Q: What are the two sequences?

A: The target is a HicB family protein from Methanoculleus, a predicted nuclease of the RNase H fold: MEFTVVIQKAEEGGFWAEVPALPGCYSQGETVEETLENIREAIEGHVEALRQEGQGVPPEEDLIIGRVRVSEGVA

The starting antibody Fv is: VH: QVQLQQSGPELVKPGASVKISCKASGYISTFGFESWVKQRPGEGPEWIGRIVIPPDDTSSTGKFKDKATLTADKSSNTAYIHLSSLTSEDSAVYFCARSKTSYYLDYWGQGTTLTVSS VL: DIQMTQSPASLSASVGEAVTITCRLSENVLRYLAWYQQKQGKSPQLLVYRASKLAEGVPSRFSGSGSGTQFSLKINSLQPEDFGTYYCQHGLGTTLTFGGGTKLEIK

Predicted starting complex, target first:
Amino acid sequence: MEFTVVIQKAEEGGFWAEVPALPGCYSQGETVEETLENIREAIEGHVEALRQEGQGVPPEEDLIIGRVRVSEGVA
Amino acid sequence: QVQLQQSGPELVKPGASVKISCKASGYISTFGFESWVKQRPGEGPEWIGRIVIPPDDTSSTGKFKDKATLTADKSSNTAYIHLSSLTSEDSAVYFCARSKTSYYLDYWGQGTTLTVSS
Amino acid sequence: DIQMTQSPASLSASVGEAVTITCRLSENVLRYLAWYQQKQGKSPQLLVYRASKLAEGVPSRFSGSGSGTQFSLKINSLQPEDFGTYYCQHGLGTTLTFGGGTKLEIK
Repeated sequence: MEFTVVIQKAEEGGFWAEVPALPGCYSQGETVEETLENIREAIEGHVEALRQEGQGVPPEEDLIIGRVRVSEGVA
Repeated sequence: QVQLQQSGPELVKPGASVKISCKASGYISTFGFESWVKQRPGEGPEWIGRIVIPPDDTSSTGKFKDKATLTADKSSNTAYIHLSSLTSEDSAVYFCARSKTSYYLDYWGQGTTLTVSS
Repeated sequence: DIQMTQSPASLSASVGEAVTITCRLSENVLRYLAWYQQKQGKSPQLLVYRASKLAEGVPSRFSGSGSGTQFSLKINSLQPEDFGTYYCQHGLGTTLTFGGGTKLEIK
């Protein structure tokens, strides 16, 4: 199964990630690759915790990712 | 090297509230899991909960949900635990701990001794 | 709640001996188990994470193993500075839980 991961760069360097379908699931890394490795581990633990509580894995059906262009300002 | 410095010991009466601080210094990411751990004399550590910075997402065990409130001030790199309605059962050492991952704690504060005494 | 049982609860050993401490859990925690050492009056310190990875600066005489519901911490060639209490800890999902501890005394 796959999950959407949102990765942001920290101001001091490095990255952190969250998983929209799994509230409370986060990771950090010094590189994007390390961050993806760490979020994979966090997802595994989170999914297992949900299964042990008798809950299913939330679907991503309602997730929409959009980009919007805005004006730069005055001429 | 990350260092966590906690506020000093507290001696309070039953029914009072207390706020313990944990200031991070050194090389710290603006992202982190900041946890609080309680340890009574002769007992093992007991995880209270954590706050994830920057989203301010908190989680805690049900035992502490009405006892402890976790907050953070990102501009000062300081985390706080607010303990309310104190009883003698709340007397313990409280540690803050910070990590880059959700499943272990690699940086620990020195501990803050809380004594609730009538 | 995942129940954790450390064994033994306490043990004594001589400098130079090897010891093994175990942690059993009531539920599968995959490989997400850590070990800590706590000396009296001090905060815990991370020794092992992800079941078998040594934390920064931890001597190679420490090793962790296991997965799922049973894990072990082994200390080879015990040193005087190794006395203290050892805790296992799992972190599945958003919560962390510590074991009851194993007190290690050096003869």

Q: Where does the antibody sit?

A: The heavy chain covers a strand surface bearing W16, Y26 and Q28. The light chain and CDR-H3 meet a helix running through E41, E44, G45, E48 and Q52. Antibody residues carry H: or L: and are numbered sequentially along each chain; bare numbers belong to the target. All structures and outcomes here come from computation, not measurement.

Q: What happens with L:E27D/L:R31G/L:Y32D in CDR-L1?

A: This candidate is predicted to bind more weakly, so the start remains the working design. L:Y32 lies against E41, E44 and G45, and L:E27 against Q52. The candidate has no reliable pose, but trading a ring for an acid beside two glutamates plausibly causes repulsion.

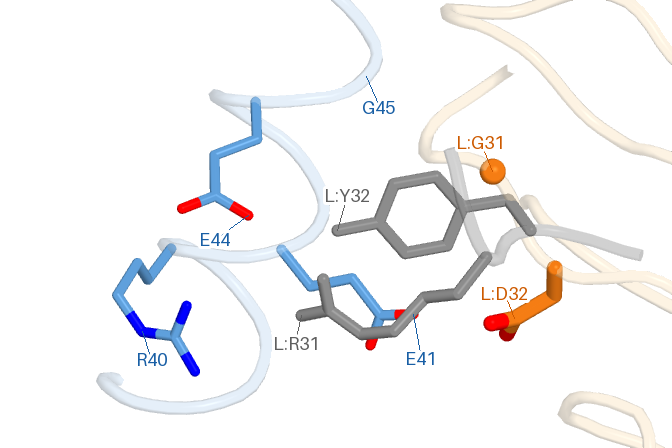
L:Y32D and L:R31G near E41, E44 and G45, with old side chains gray, new ones orange and target residues blue. Each close-up shows one of several predicted models, with close polar atoms joined by dashes; only those that persist from model to model count as bonds in the text.

Q: And H:F31L/H:Y103F?

A: The pair is computed to be favorable and becomes the working design. The pose shifts, with H:L31 meeting A10, G14 and Q28 where phenylalanine covered W16 and Y26 through Q28. H:F103 gives up a hydrogen bond to E41 but rests on E41, A42 and G45. That compact patch may suit a nonpolar ring, though neither edit is isolated.

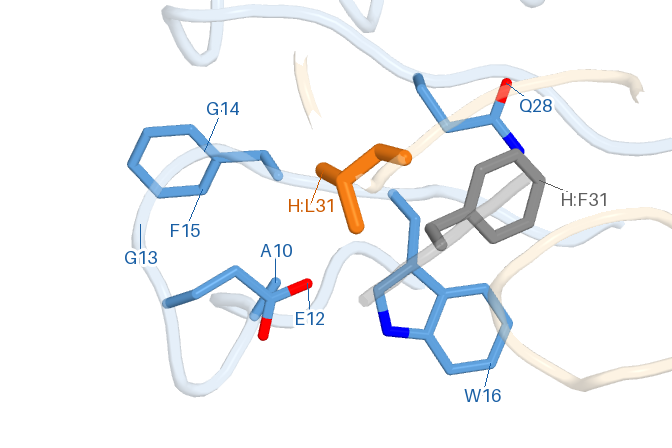
H:F31L near A10, G14, W16 and Q28.

Q: How does H:F33N/L:L30K/L:L92K fare?

A: It is predicted to be very harmful, and no dependable pose emerges. In the working design, H:F33 contacts Y26 and Q28, while the two leucines cover E44, G45, E48 and A49. Lysines might seem suited to an acidic helix, but these positions probably need nonpolar packing.

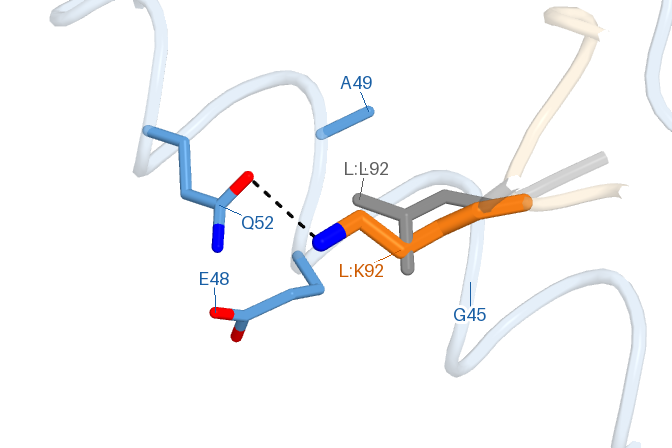
L:L92K near G45, E48 and A49.

Q: What about H:R50H/H:D57E in CDR-H2?

A: Weaker binding is predicted. H:E57 keeps the aspartate's packing and hydrogen bond with Y26. H:H50 loses the arginine's hydrogen bond to the G24 backbone, probably because histidine is too short.

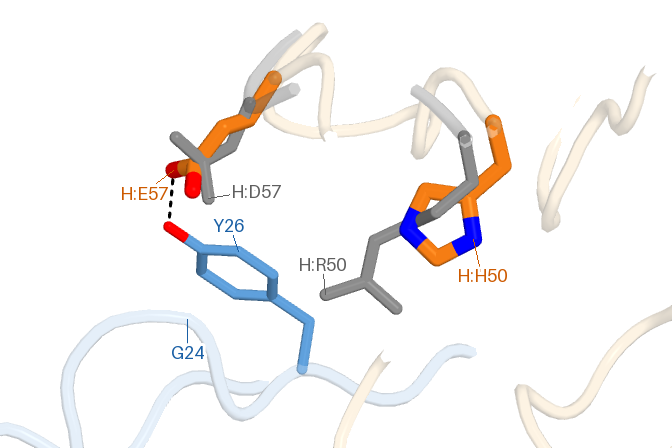
H:D57E and H:R50H near G24 and Y26.

Q: What comes of H:T30S/H:G32S/H:D57S?

A: Predicted to bind more tightly, it becomes the working design. H:T30 bonded to E12, whereas H:S30 nestles against G14 and F15 and hydrogen-bonds to the F15 backbone, a fit that may require a small side chain. H:L31 moves onto W16 and Y26. H:S32 makes no lasting contact, and H:S57 touches Y26 without the former hydrogen bond.

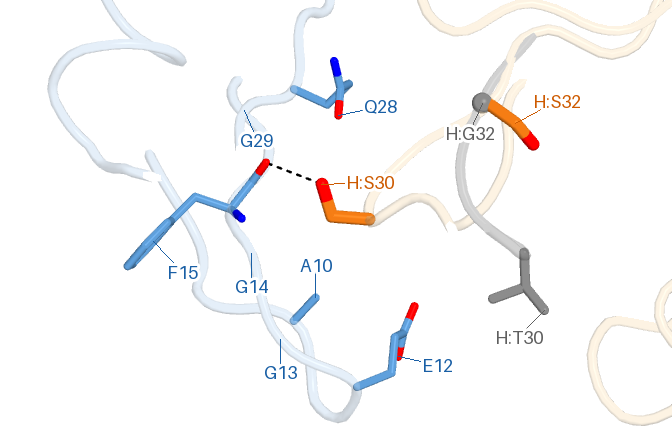
H:T30S and H:G32S near E12, G14 and F15, with the old binder laid onto the new pose.

Q: And H:S30M/L:R50E?

A: The combination is computed to be strongly unfavorable. H:M30 touches more of the target, including A10 and Q28 through E30, but lacks serine's bond to F15. In CDR-L2, L:E50 turns a salt bridge with E41 into a meeting of like charges, a likely cost.

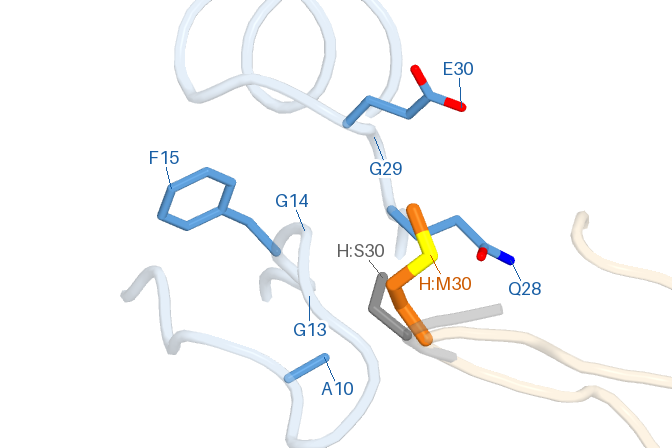
H:S30M near F15, Q28 and E30.

Q: What does H:S30R/L:L30A/L:T94S do?

A: It is predicted to bind much more weakly. H:R30 trades the F15 bond for several others and a salt bridge with E30. The shortened light-chain residues, however, let go of E44, E48 and G24, and L:R31 loses the salt bridges to E41 and E44 that it makes in the working design. These losses may outweigh the gains.

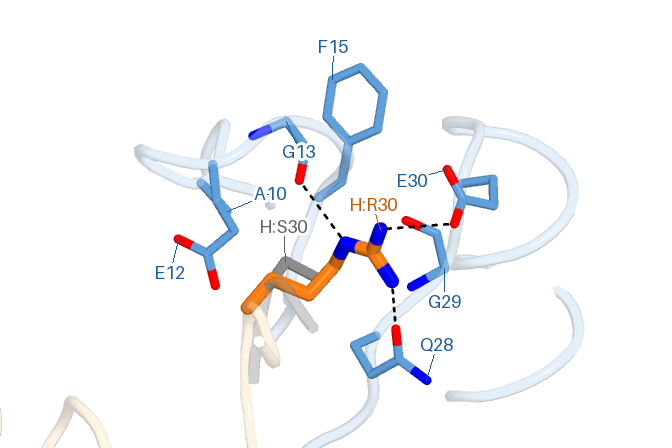
H:S30R near E12, G13, Q28 and E30.

Q: How about H:S29L/H:F103M?

A: These edits are predicted to be very harmful. H:S29 only grazed the target, and leucine finds no stable contact, while neighboring H:S30 loses G14 and F15. H:M103 merely brushes E41, A42 and G45, suggesting that a flexible chain replaces the flat ring poorly.

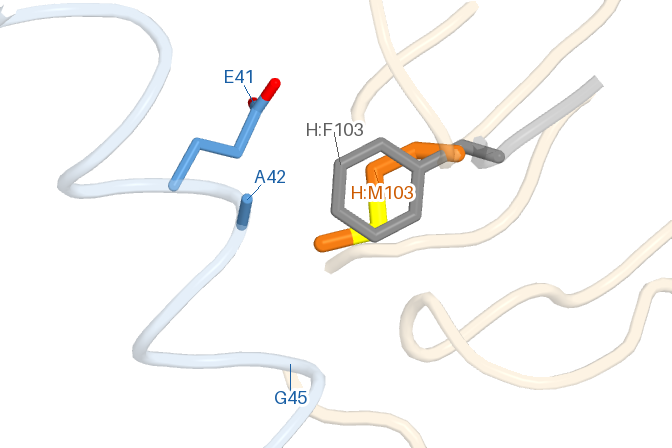
H:F103M near E41, A42 and G45.

Q: And H:S30Q/H:F33I/L:N28Q?

A: Much weaker binding is predicted, with no trustworthy pose. The edits alter the residues that bond to F15, lie on Y26 and make a backbone hydrogen bond to Q52, respectively. Which matters most is unclear.

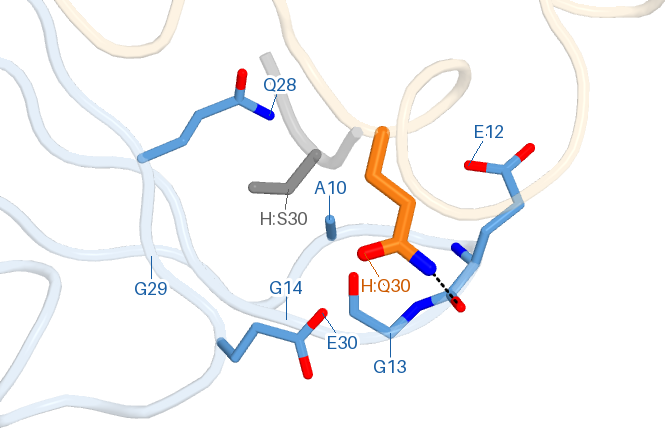
H:S30Q near G14, Q28 and E30.

Q: What is the result of H:S30T/H:P54A/H:S57Q?

A: It is computed to be unfavorable. H:A54 and H:Q57 still touch W16 and Y26, respectively, but H:T30 moves from G14 and F15 to G29 and E30. H:L31 leaves both aromatic rings and H:R50 loses G24, so the heavy chain seems less well seated.

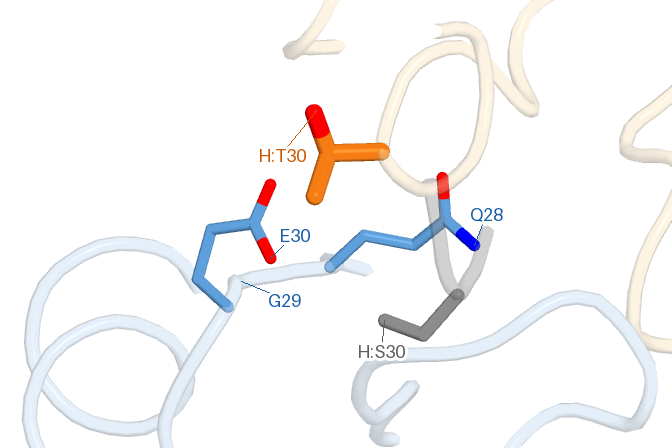
H:S30T near Q28, G29 and E30, with the old binder laid onto the new pose.

Q: What about H:L31N/H:K100Y?

A: The pair is computed to be highly unfavorable, and its pose is uncertain. H:L31 covers W16 and Y26, and H:K100 lies against Q28. Polar asparagine probably suits those rings poorly, and tyrosine may crowd Q28.

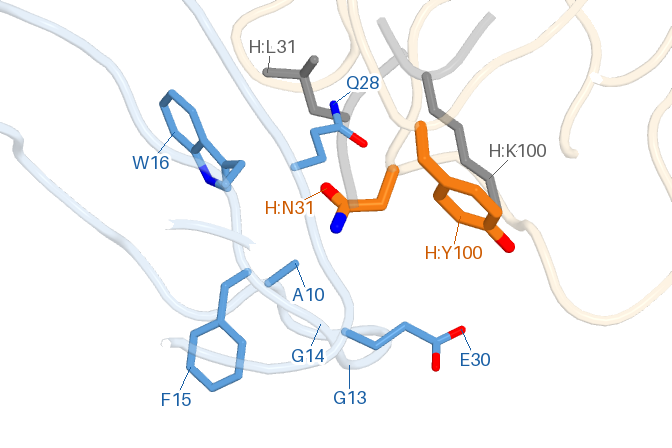
H:L31N and H:K100Y near W16 and Q28.

Q: How does H:S30T/L:E27H/L:T94Y turn out?

A: This candidate is predicted to bind far more weakly. L:H27 keeps the Q52 contact, and L:Y94 exchanges G24 for packing and a hydrogen bond with H46. H:T30 touches only A10, while the bonds from H:R50 to G24 and L:L92 to H46 disappear. The new tyrosine contact apparently cannot compensate.

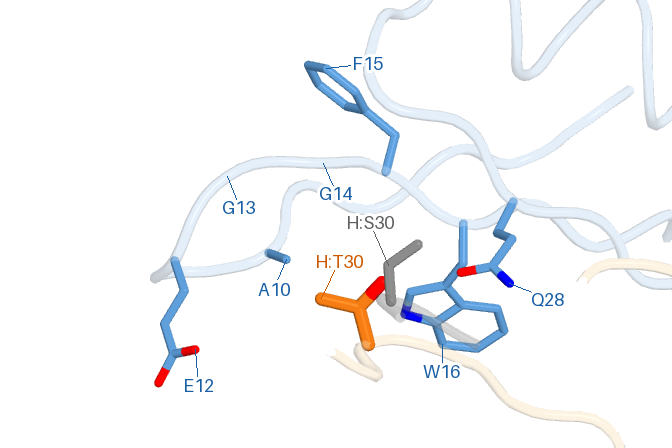
H:S30T near A10, G14 and F15.

Q: And H:S30T/H:P54K/L:R31K?

A: Together they are predicted to be very harmful. H:T30 stays by G14 and F15 but bonds to G13 instead. H:K54 keeps W16 and adds a bond to Y26, yet H:P55 and H:S57 leave that ring. L:K31 keeps the charge but neither salt bridge, hinting that arginine's reach and shape matter.

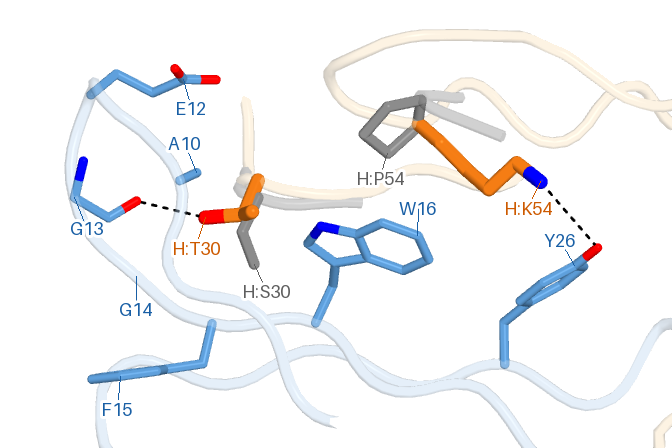
H:S30T and H:P54K near G13, W16 and Y26.

Q: What does H:S30R/H:P55A give?

A: It is predicted to bind more weakly. H:A55 preserves proline's contacts with W16 and Y26. H:R30 touches G13 and pairs with E30, but the F15 bond and the H:R50 bond to G24 are gone. An exposed salt bridge may be worth less than those backbone anchors.

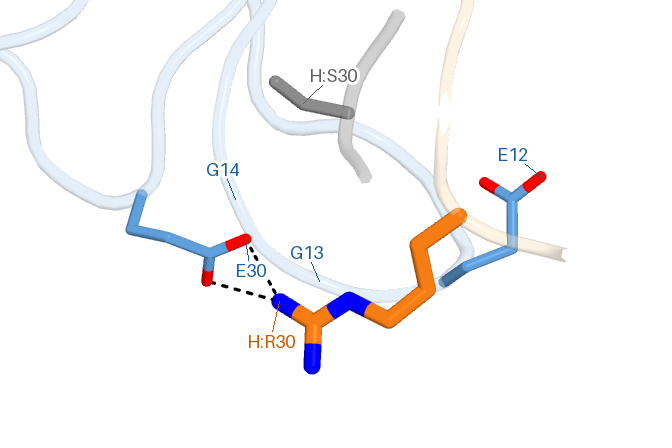
H:S30R near G13 and E30, with the old binder laid onto the new pose.

Q: How about H:S57G/H:F103V?

A: The change is computed to be strongly unfavorable and yields no convincing pose. Glycine removes a side chain touching Y26, and valine is probably too short to span E41 and A42 as phenylalanine does.

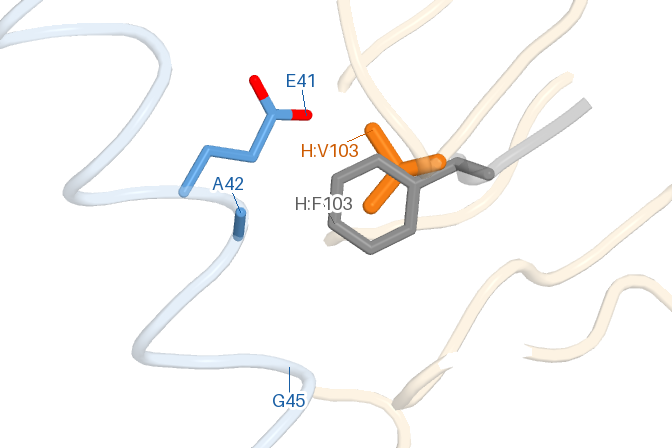
H:F103V near E41, A42 and G45.

Q: And H:D56G/H:S57D/L:Y32F?

A: This set is predicted to be helpful and becomes the working design. Neither H:D56 nor H:G56 holds the target, and H:D57 touches Y26 as serine did. L:F32 gives up tyrosine's contact and hydrogen bond with E44 and lies on E41 and G45, while L:R31 adds packing against E41. Glycine leaves room for a ring to approach the helix closely, though the contacts cannot assign the gain to one edit.

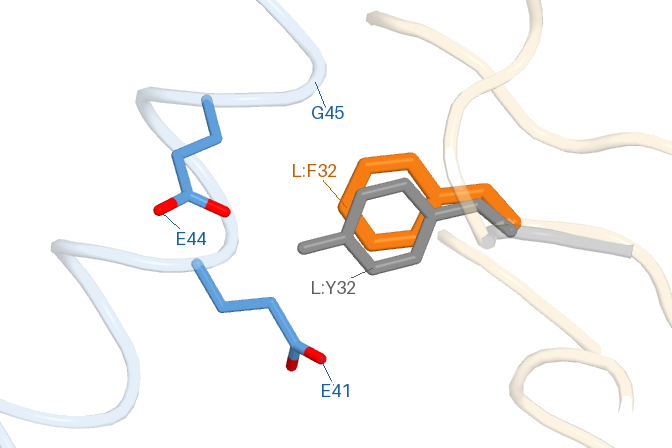
L:Y32F near E41, E44 and G45.

Q: What happens with H:F103L/L:L30G/L:L92F?

A: Far weaker binding is predicted. L:F92 keeps leucine's contacts and adds Q52, but H:L103 loses A42 and L:G30 leaves E44 and E48. Both L:R31 salt bridges vanish too, so the hold on the acidic helix probably suffers.

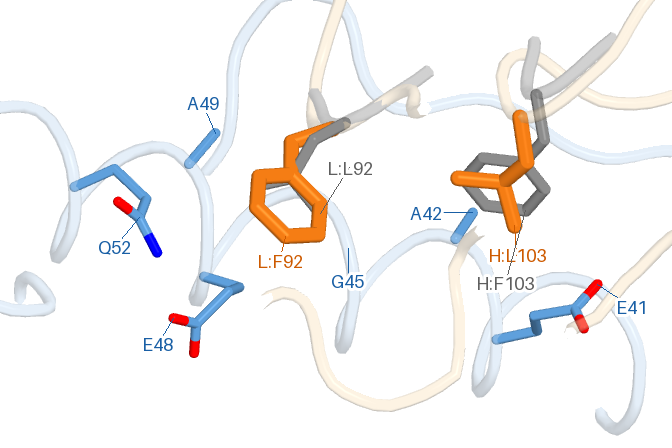
L:L92F and H:F103L near E41, A42, E48 and Q52.

Q: Which design comes out best?

A: The one carrying H:T30S/H:F31L/H:G32S/H:D56G/H:Y103F/L:Y32F, with H:D57 back as it began. It is predicted to bind much more tightly than the start, with a confidently modelled interface: VH: QVQLQQSGPELVKPGASVKISCKASGYISSLSFESWVKQRPGEGPEWIGRIVIPPGDTSSTGKFKDKATLTADKSSNTAYIHLSSLTSEDSAVYFCARSKTSFYLDYWGQGTTLTVSS VL: DIQMTQSPASLSASVGEAVTITCRLSENVLRFLAWYQQKQGKSPQLLVYRASKLAEGVPSRFSGSGSGTQFSLKINSLQPEDFGTYYCQHGLGTTLTFGGGTKLEIK

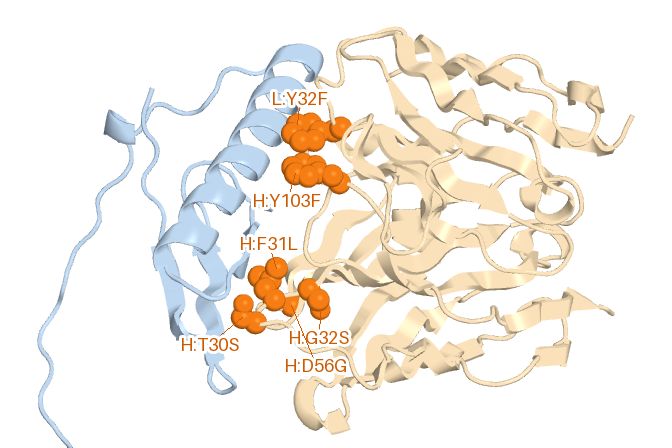
The whole final complex, with the target pale blue, the binder pale orange and side chains that differ from the start as orange spheres.

Q: What does this target want from a binder?

A: On the strands, the predictions favor nonpolar cover for W16 and Y26 from H:L31, H:F33, H:V52, H:P54 and H:P55. They also favor two anchors to the target's backbone: small H:S30 at F15 and long H:R50 at G24.

On the helix, they favor phenylalanines at H:103 and L:32 over E41, A42 and G45, flanked by leucines at L:30 and L:92. L:R31 supplies positive charge for E41 and E44, and L:R50 for E41.

Avoid acids facing those glutamates, anything larger than serine at H:30, non-aromatic replacements for H:F103, and shortening L:L30. Extra contacts tend not to pay when existing anchors are lost. Since every candidate combines edits, these preferences for individual positions remain inferences.